Scientist: The target is a Vibrio protein containing a pyridoxamine 5'-phosphate oxidase N-terminal domain, and the binder is a 74-residue minibinder.

Target sequence: MQFDLNDIAKNSVLCWLSTSDLSGQPNVSPKEIFHLVDSNTLLIADIASPQSVTNLRENANVCVCMLDIFRQRGVKLTGKGKYARWRGESVLESERTLVQKAGNFPLKGIITIEISSISSVIAPSYWVKPEQSVEEKVADAMASYGVQPVEDESSKNEIK

Starting binder: GEIVEIYVKAKGKTKYEVIDMMYDALEDQGVDVDDDVNLNKEFKKLDFDKIPDGTYKAKLEISDNGVTFKSTIN

Computed backbone of the complex, before any changes:
């Protein structure tokens, strides 16, 4: 795999958690607060995830997608998820890290994912247009979202 | 076994929110509900269109074989 898992997790604002019930009815929902502990463990904060949690109580199978939307590359993780209600304290540093990321949001519980497989998810331009630089791919993505990089404040000091 | 009664307010809540609140209420009483597929099945049988805009309650029995759903009174 050509991607750094930690880099993709850092550049992914959201991860997308997929769960299902025993009948196979899928659910997918965005999760903003998560912590990739290592290649074996992902923590996701439950703020308001009743369908995801209900599914996890009977079916531990999960799929998580993380996407760096500007570089148009990401990962798909599969594994087993388990839910535990947050009771206001933790003995694990990884859980403390997730709680810090949650900040003032009312943390209800923690979804712990034991990762069993990791695969790449990349835009077709990486193999269809291999000569296009990553910087050019980012520019295309930013244009599609109607955004541009924040202007450097130092350039304004010479005017006034 | 031990009988446990839980009460949740269903007003303005989705089916999944009510189910989640029922599990929370059980855990608040010290009941271990992890990996209990039978409870999840019973809670999912609720006819959400018929849950009153009020209090939803459930009576459960806790035994060596797990947690058993006894009745629901709307």
């Amino acid at each position: 795999m050509q991607f750094d898992l930690n880099d993709i997790a850092k550049n992914s604002v959201l991860c997308w958690l997929s769960t299902s019930d025993l009948s196979g009815q899928p659910n997918v929902s965005p999760k903003e607060i998560f912590h990739l502990v290592d290649s074996n463990t992902l923590l996701i904060a439950d703020i308001a995830s009743p369908q995801s949690v209900t599914n996890l109580r009977e079916n531990a199978n999960v799929c998580v997608c993380m996407l760096d939307i500007f570089r148009q590359r990401g990962v798909k993780l599969t594994g087993k998820g388990k839910y535990a209600r947050w009771r206001g304290e933790s003995v694990l540093e990884s859980e403390r890290t997730l709680v810090q990321k949650a900040g003032n949001f009312p943390l209800k519980g923690i979804i712990t994912i034991e990762i069993s497989s990791i695969s790449s998810v990349i835009a077709p331009s990486y193999w269809v247009k291999p000569e296009q630089s990553v910087e050019e791919k980012v520019a295309d993505a930013m244009a599609s979202y109607g955004v541009q990089p924040v202007e450097d404040e130092s350039s304004k000091n010479e005017i006034k | 076994g031990e009988i446990v009664e839980i009460y949740v307010k269903a007003k303005g809540k989705t089916k999944y929110e009510v189910i989640d609140m029922m599990y929370d209420a059980l855990e608040d009483q010290g009941v271990d509900v992890d990996d209990d597929v039978n409870l999840n099945k019973e809670f999912k049988k609720l006819d959400f269109d018929k849950i009153p805009d009020g209090t939803y309650k459930a009576k459960l029995e806790i035994s060596d074989n797990g947690v058993t759903f006894k009745s629901t009174i709307n």

What is the site like?

Colleague: It spans a helical stretch from the target's Pro50 to Glu58 and nearby strands carrying Asp21, Arg85 and Lys108. All structures and binding changes here are computed predictions, not measurements. Each round makes substitutions in the reference, the best binder so far, and is compared with it.

Scientist: Round one changes tyrosine 23 to arginine, aspartate 24 to leucine and lysine 44 to arginine. On the target, Tyr23 rests against Arg57, Asp24 engages Arg85 and Lys108, and Lys44 pairs with Asp21 and Glu58. Does this variant lose affinity?

Colleague: Yes, it is predicted to, and no reliable binding arrangement emerges. Adding positive charge and removing an acid probably suits this basic patch poorly.

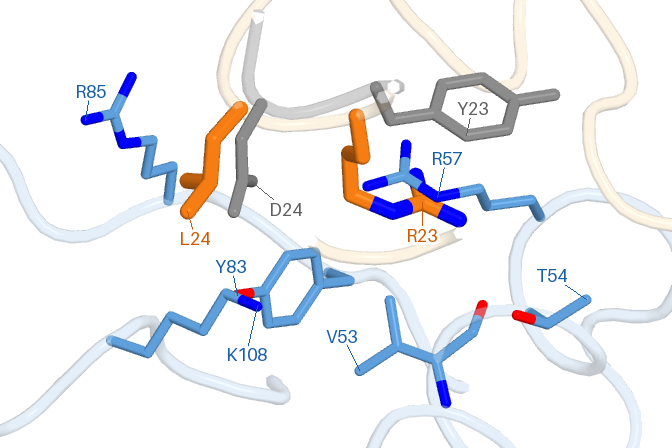
Leu24 and Arg23 overlaid on the reference pose near target Arg57, Arg85 and Lys108, with old side chains gray, new ones orange and target residues blue. These views use one predicted model apiece and draw its polar contacts as dashes; the description keeps to bonds found in a majority of the models.

Scientist: Suppose we introduce tyrosine 16 to isoleucine, aspartate 20 to tyrosine and aspartate 24 to glutamate. Tyr16 covers target Pro50, Gln51 and Thr54, Asp20 touches Pro50, and both aspartates form salt bridges with Lys108. What happens?

Colleague: Predicted binding weakens, and the binder's placement becomes uncertain. Losing a broad ring and one of Lys108's partners could both contribute.

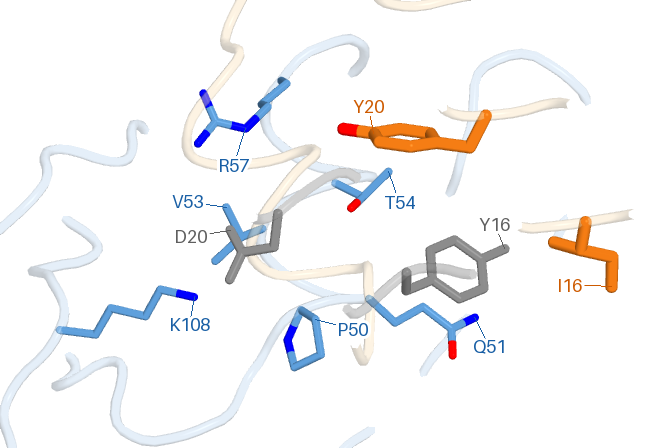
Tyr20 and Ile16 overlaid on the reference pose near target Pro50, Thr54 and Lys108.

Scientist: Identify the impact of tyrosine 23 to phenylalanine, aspartate 36 to serine and asparagine 40 to valine. Tyr23 meets target Arg57, Asp36 has no lasting contact, and Asn40 hydrogen-bonds to Glu58 and the Thr54 backbone.

Colleague: Predicted binding strength increases greatly, and all three enter the reference. Phe23 and Ser36 lie against Arg57, and Val40 fits against Thr54, Arg57 and Glu58, although binder Ile19 loses its packing on Thr54. Nonpolar contact with the carbon-rich parts of these side chains may be worth more than exposed hydrogen bonds, which compete with water.

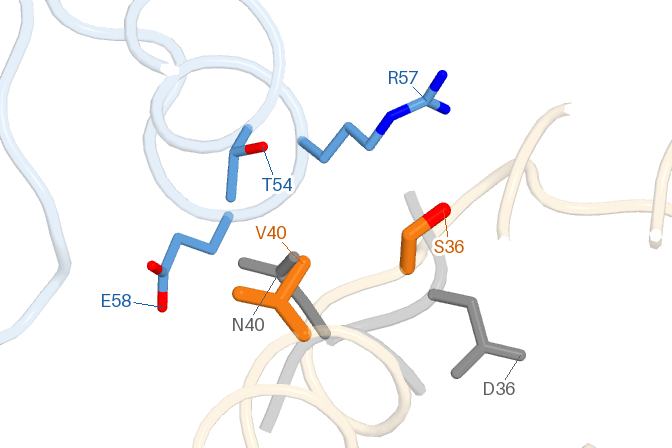
Val40 and Ser36 beside target Thr54, Arg57 and Glu58.

Scientist: Take tyrosine 16 to histidine, aspartate 24 to tryptophan and valine 37 to tryptophan. The old residues contact the target's Pro50 patch, its Arg85 and Lys108, and its Glu58, respectively. Is affinity lost?

Colleague: Yes, the predicted loss is large, with no dependable pose. Two tryptophans may crowd the interface, and one removes a salt bridge.

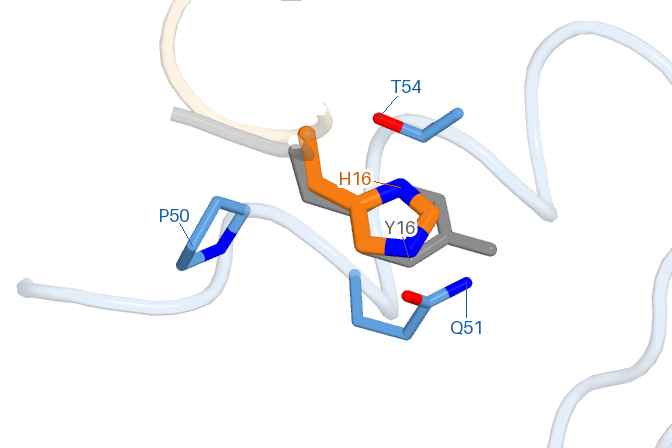
His16 with target Pro50, Gln51 and Thr54.

Scientist: Suppose we make tyrosine 16 to alanine, glutamate 27 to valine and valine 37 to phenylalanine. Tyr16 and Val37 lie on the target helix, while Glu27 now pairs with target Arg85 and Arg87.

Colleague: Binding would probably weaken sharply, and the docking is unresolved. Alanine offers little of the ring's surface, and valine cannot pair with arginines.

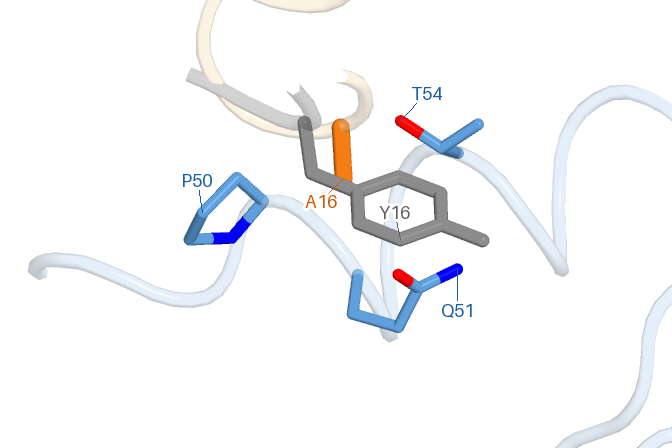
Ala16 with target Pro50, Gln51 and Thr54.

Scientist: What is the impact of tyrosine 16 to leucine, aspartate 28 to glutamine and serine 36 to threonine? These touch the target's Pro50 patch, Arg85 and Arg57, respectively.

Colleague: Computed binding strength falls steeply, leaving no trustworthy pose. Glutamine gives up Asp28's salt bridge, and leucine may fit worse than a flat ring.

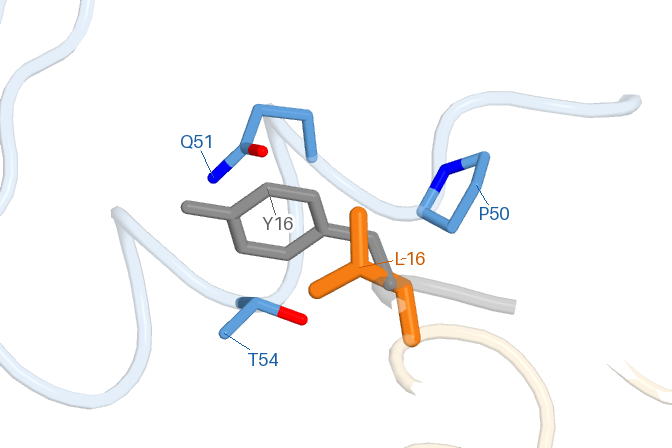
Leu16 with target Pro50, Gln51 and Thr54.

Scientist: Consider aspartate 34 to glutamate, aspartate 35 to phenylalanine and valine 37 to proline. Neither loop aspartate holds a steady contact, and Val37 leans on target Glu58. Does affinity drop?

Colleague: No, predicted affinity rises, and this becomes the reference. Phe35 lies across target Arg57 and Glu58, Pro37 keeps the Glu58 contact, and Glu34 grazes Arg57, Lys82 and Tyr83. Binder Val33 and Ser36 gain backbone hydrogen bonds with Arg57, while Glu17 leaves target Pro50. Plausibly the ring adds packing and proline steadies the start of the second helix, though neither is tested alone.

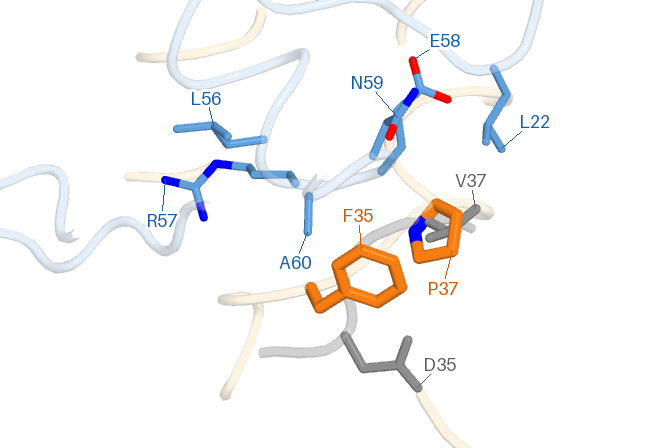
Pro37 and Phe35 near target Leu22, Arg57 and Glu58.

Scientist: Suppose we introduce aspartate 20 to glycine, aspartate 24 to serine and glutamate 27 to aspartate. Together these acids pair with target Lys108 and Arg85. What follows?

Colleague: Binding is expected to be much weaker, with no settled arrangement. Two charges vanish and the third has less reach. Glycine may also loosen the helix.

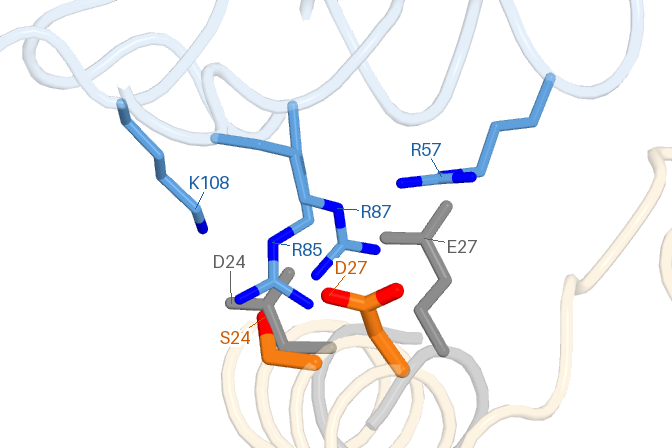
Ser24 and Asp27 overlaid on the reference pose near target Arg57, Arg85, Arg87 and Lys108.

Scientist: Identify the impact of tyrosine 7 to glutamate, phenylalanine 43 to leucine and tyrosine 56 to phenylalanine. None of these binder residues steadily touches the target.

Colleague: Predicted binding strength increases, so all three are carried forward. They remain off the interface, though binder Glu17 regains target Pro50. The contacts hardly explain the gain, which might come through the binder's own fold.

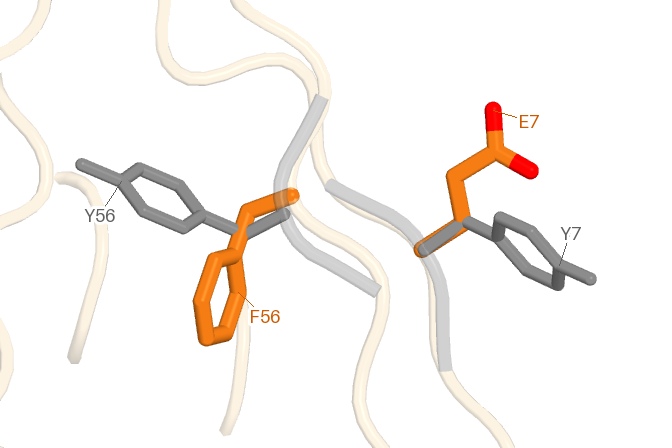
Glu7 and Phe56 of the binder, with no target residue near enough to draw.

Scientist: Take tyrosine 16 to leucine, phenylalanine 23 to aspartate and glutamate 27 to methionine. Tyr16 covers the target's Pro50 patch, Phe23 meets Arg57, and Glu27 now bridges Arg57 and Arg85. Does the variant lose affinity?

Colleague: Yes, heavily in the prediction, and its position is uncertain. An acid near Arg57 apparently cannot make up for losing two rings and Glu27's salt bridges.

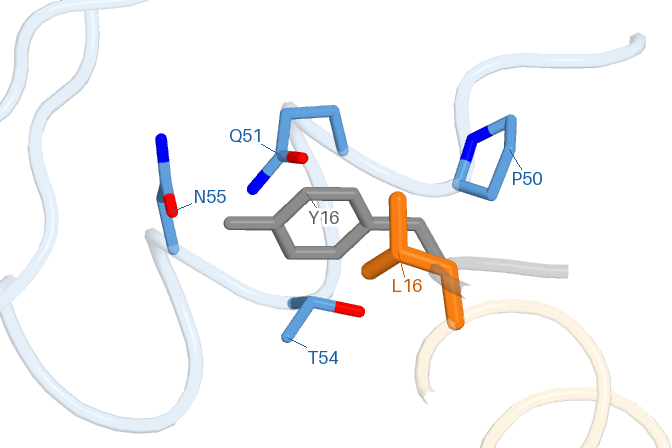
Leu16 with target Pro50, Gln51, Thr54 and Asn55.

Scientist: Suppose we make tyrosine 16 to phenylalanine, aspartate 20 to serine and glutamate 27 to leucine. Tyr16 and Asp20 share target Pro50, and the acids pair with Lys108, Arg57 and Arg85.

Colleague: Binding would likely weaken greatly, with no convincing pose. Phenylalanine preserves the ring, so the missing acids are the likelier cause.

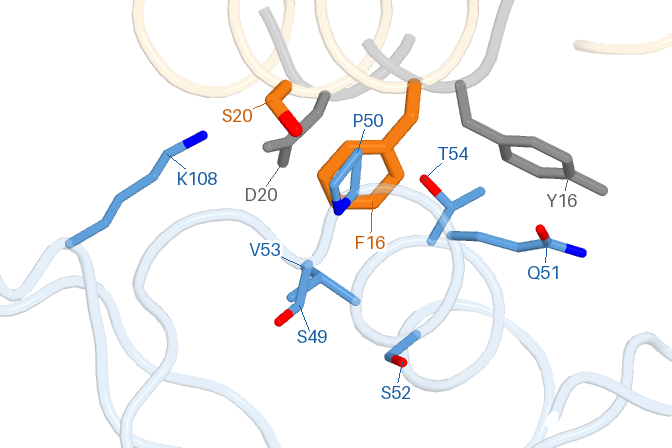
Phe16 and Ser20 overlaid on the reference pose near target Pro50, Thr54 and Lys108.

Scientist: What is the impact of isoleucine 19 to serine, aspartate 28 to tyrosine and serine 36 to aspartate? Ile19 brushes target Thr54, Asp28 pairs with Arg85, and Ser36 bonds backbone to backbone with Arg57.

Colleague: Modelled binding strength decreases greatly. Ser19 still brushes Thr54, but Tyr28 and Asp36 hold no steady contact. Binder Asp20 also leaves Pro50, and Asp24 loses its backbone hydrogen bond to Arg85. The damage seems to spread along the first helix.

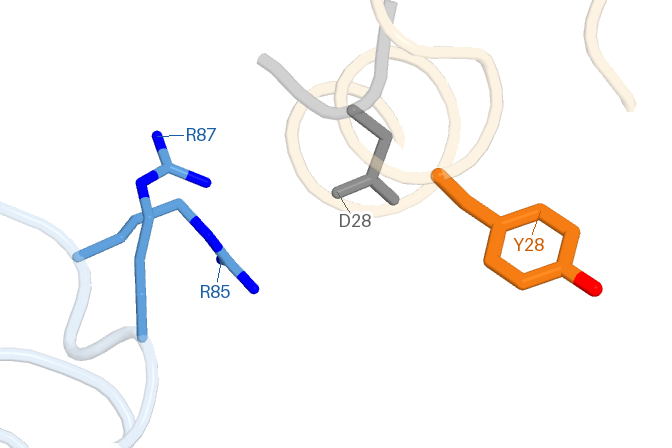
Tyr28 with target Arg85 and Arg87.

Scientist: Consider tyrosine 16 to phenylalanine, aspartate 24 to glutamate and glutamate 34 to methionine. Tyr16 covers the target's Pro50 patch, Asp24 bridges Arg85 and Lys108, and Glu34 grazes Arg57, Lys82 and Tyr83. Is affinity lost?

Colleague: Yes, predicted affinity falls. Phe16 keeps the ring's contacts and Met34 stays marginal, but Glu24 merely rests on Arg85, without the salt bridges or hydrogen bond. Binder Glu27 gains a backbone hydrogen bond to target Arg87, while Val40 leaves Arg57. Position 24 probably needs aspartate's length as well as its charge.

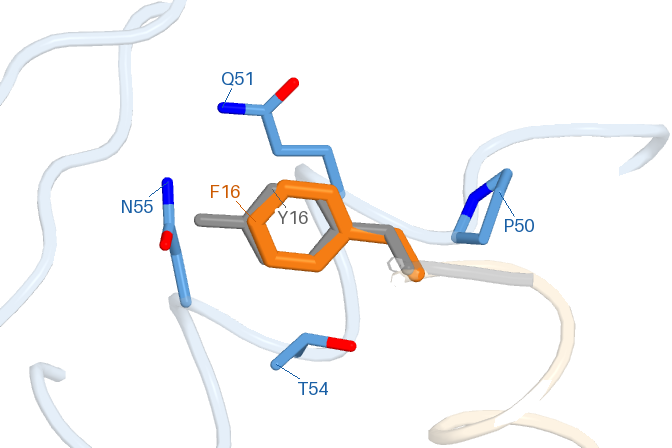
Phe16 with target Pro50, Gln51, Thr54 and Asn55.

Scientist: Suppose we introduce aspartate 24 to glutamine, glutamate 27 to tyrosine and valine 33 to tryptophan. Both acids pair with target Arg85, and Val33 makes a backbone hydrogen bond to Arg57.

Colleague: Expect much weaker binding, with no clear placement. Neutralizing both acids probably strips the basic patch of partners, and tryptophan may distort the loop.

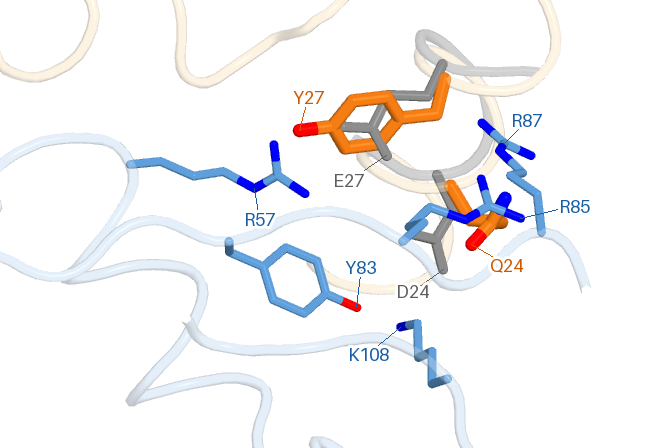
Gln24 and Tyr27 overlaid on the reference pose near target Arg57, Arg85 and Lys108.

Scientist: Identify the impact of tyrosine 16 to phenylalanine, glutamate 27 to valine and proline 37 to leucine. These meet the target's Pro50 patch, its Arg57 and Arg85, and its Glu58, respectively.

Colleague: Predicted binding strength drops sharply, and the pose is unreliable. Phe16 can keep its contacts, as the earlier variant shows, so suspicion falls on the lost charge and proline's lost rigidity.

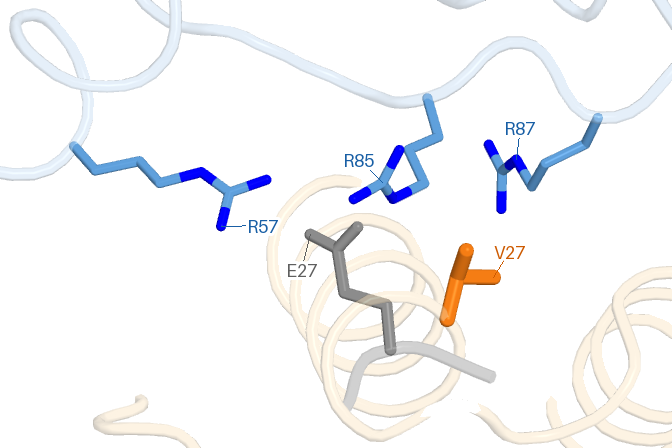
Val27 with target Arg57, Arg85 and Arg87.

Scientist: Take valine 33 to serine, phenylalanine 35 to isoleucine and proline 37 to tyrosine. Between them, the old residues hold target Arg57 and Glu58. Does affinity suffer?

Colleague: Yes, the computed loss is large. Tyr37 reaches target Leu22 as well as Glu58, but Ile35 loses steady contact and Ser33 only skims Arg57. Binder Ser36 loses its Arg57 bond, Glu27 trades Arg57 for Arg87, and Val40 leaves Thr54. The loop's grip on Arg57 seems to depend on its precise shape.

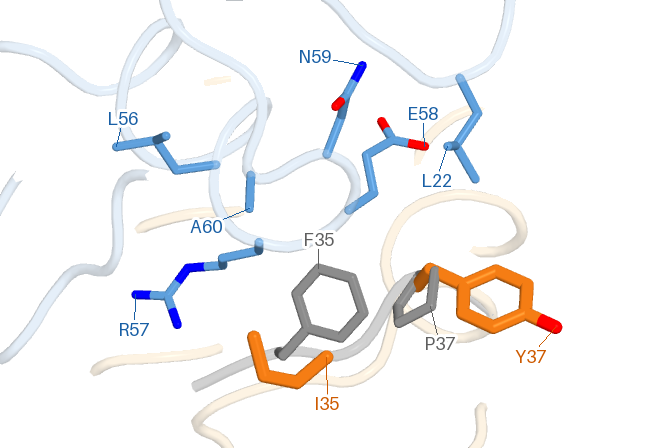
Tyr37 and Ile35 near target Leu22, Arg57 and Glu58.

Scientist: Suppose we make phenylalanine 23 to histidine, aspartate 28 to asparagine and glutamate 34 to leucine. Phe23 rests on target Arg57, Asp28 pairs with Arg85, and Glu34 is peripheral.

Colleague: Binding would probably weaken greatly, with no well-defined complex. Histidine is a smaller, more polar partner for Arg57, and two negative charges disappear.

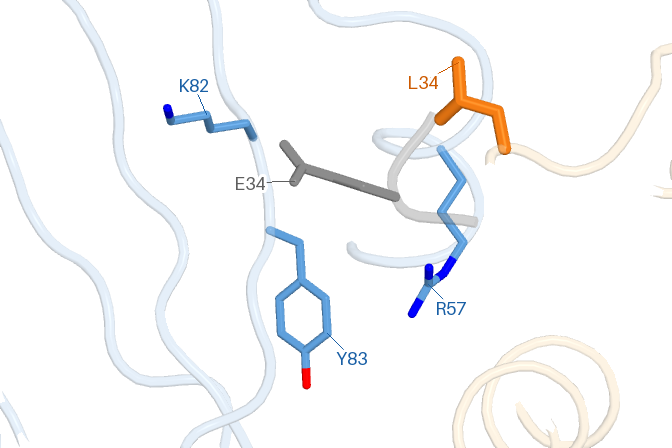
Leu34 overlaid on the reference pose near target Arg57, Lys82 and Tyr83.

Scientist: What is the impact of aspartate 28 to asparagine, glutamate 34 to lysine and valine 40 to isoleucine? Asp28 pairs with target Arg85, Glu34 skims Arg57, Lys82 and Tyr83, and Val40 touches Thr54, Arg57 and Glu58.

Colleague: Predicted binding strength decreases. Ile40 keeps valine's contacts, Asn28 replaces the salt bridge with a hydrogen bond, and Lys34 brushes Arg57 and Tyr83. Making the binder more positive beside these arginines is the likely cost.

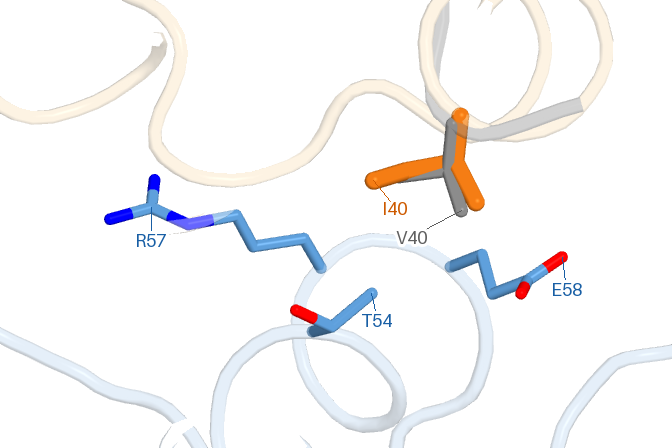
Ile40 with target Thr54, Arg57 and Glu58.

Scientist: Which design is best overall?

Colleague: The reference from round nine, which also carries the substitutions of rounds three and seven. It is predicted to bind far better than the starting binder, with a confidently modelled interface.

Final binder: GEIVEIEVKAKGKTKYEVIDMMFDALEDQGVDVEFSPNLVKELKKLDFDKIPDGTFKAKLEISDNGVTFKSTIN

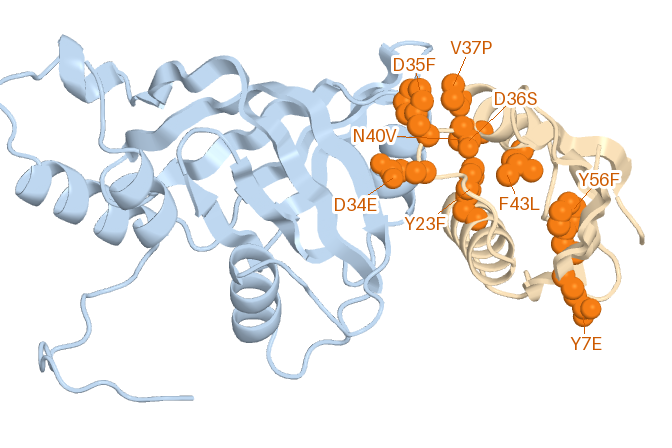
The final complex, target pale blue and binder pale orange, with side chains that differ from the start as orange spheres.

Scientist: So what does this target want?

Colleague: Substitutions come in threes, so individual roles are inferred. The predictions favor an acidic face on the binder's first helix, with Asp20, Asp24, Glu27 and Asp28 facing target Lys108, Arg85 and Arg57. They favor a ring at position 16, best supported as tyrosine, over target Pro50, Gln51 and Thr54. Around target Arg57 and Glu58 they favor nonpolar packing from Phe23, Phe35, Pro37 and Val40, backbone hydrogen bonds from Val33 and Ser36, and Lys44 pairing with target Asp21 and Glu58. Avoid neutralizing or resizing those acids, adding positive charge near the arginines, giving up the rings, or putting bulky residues at position 37.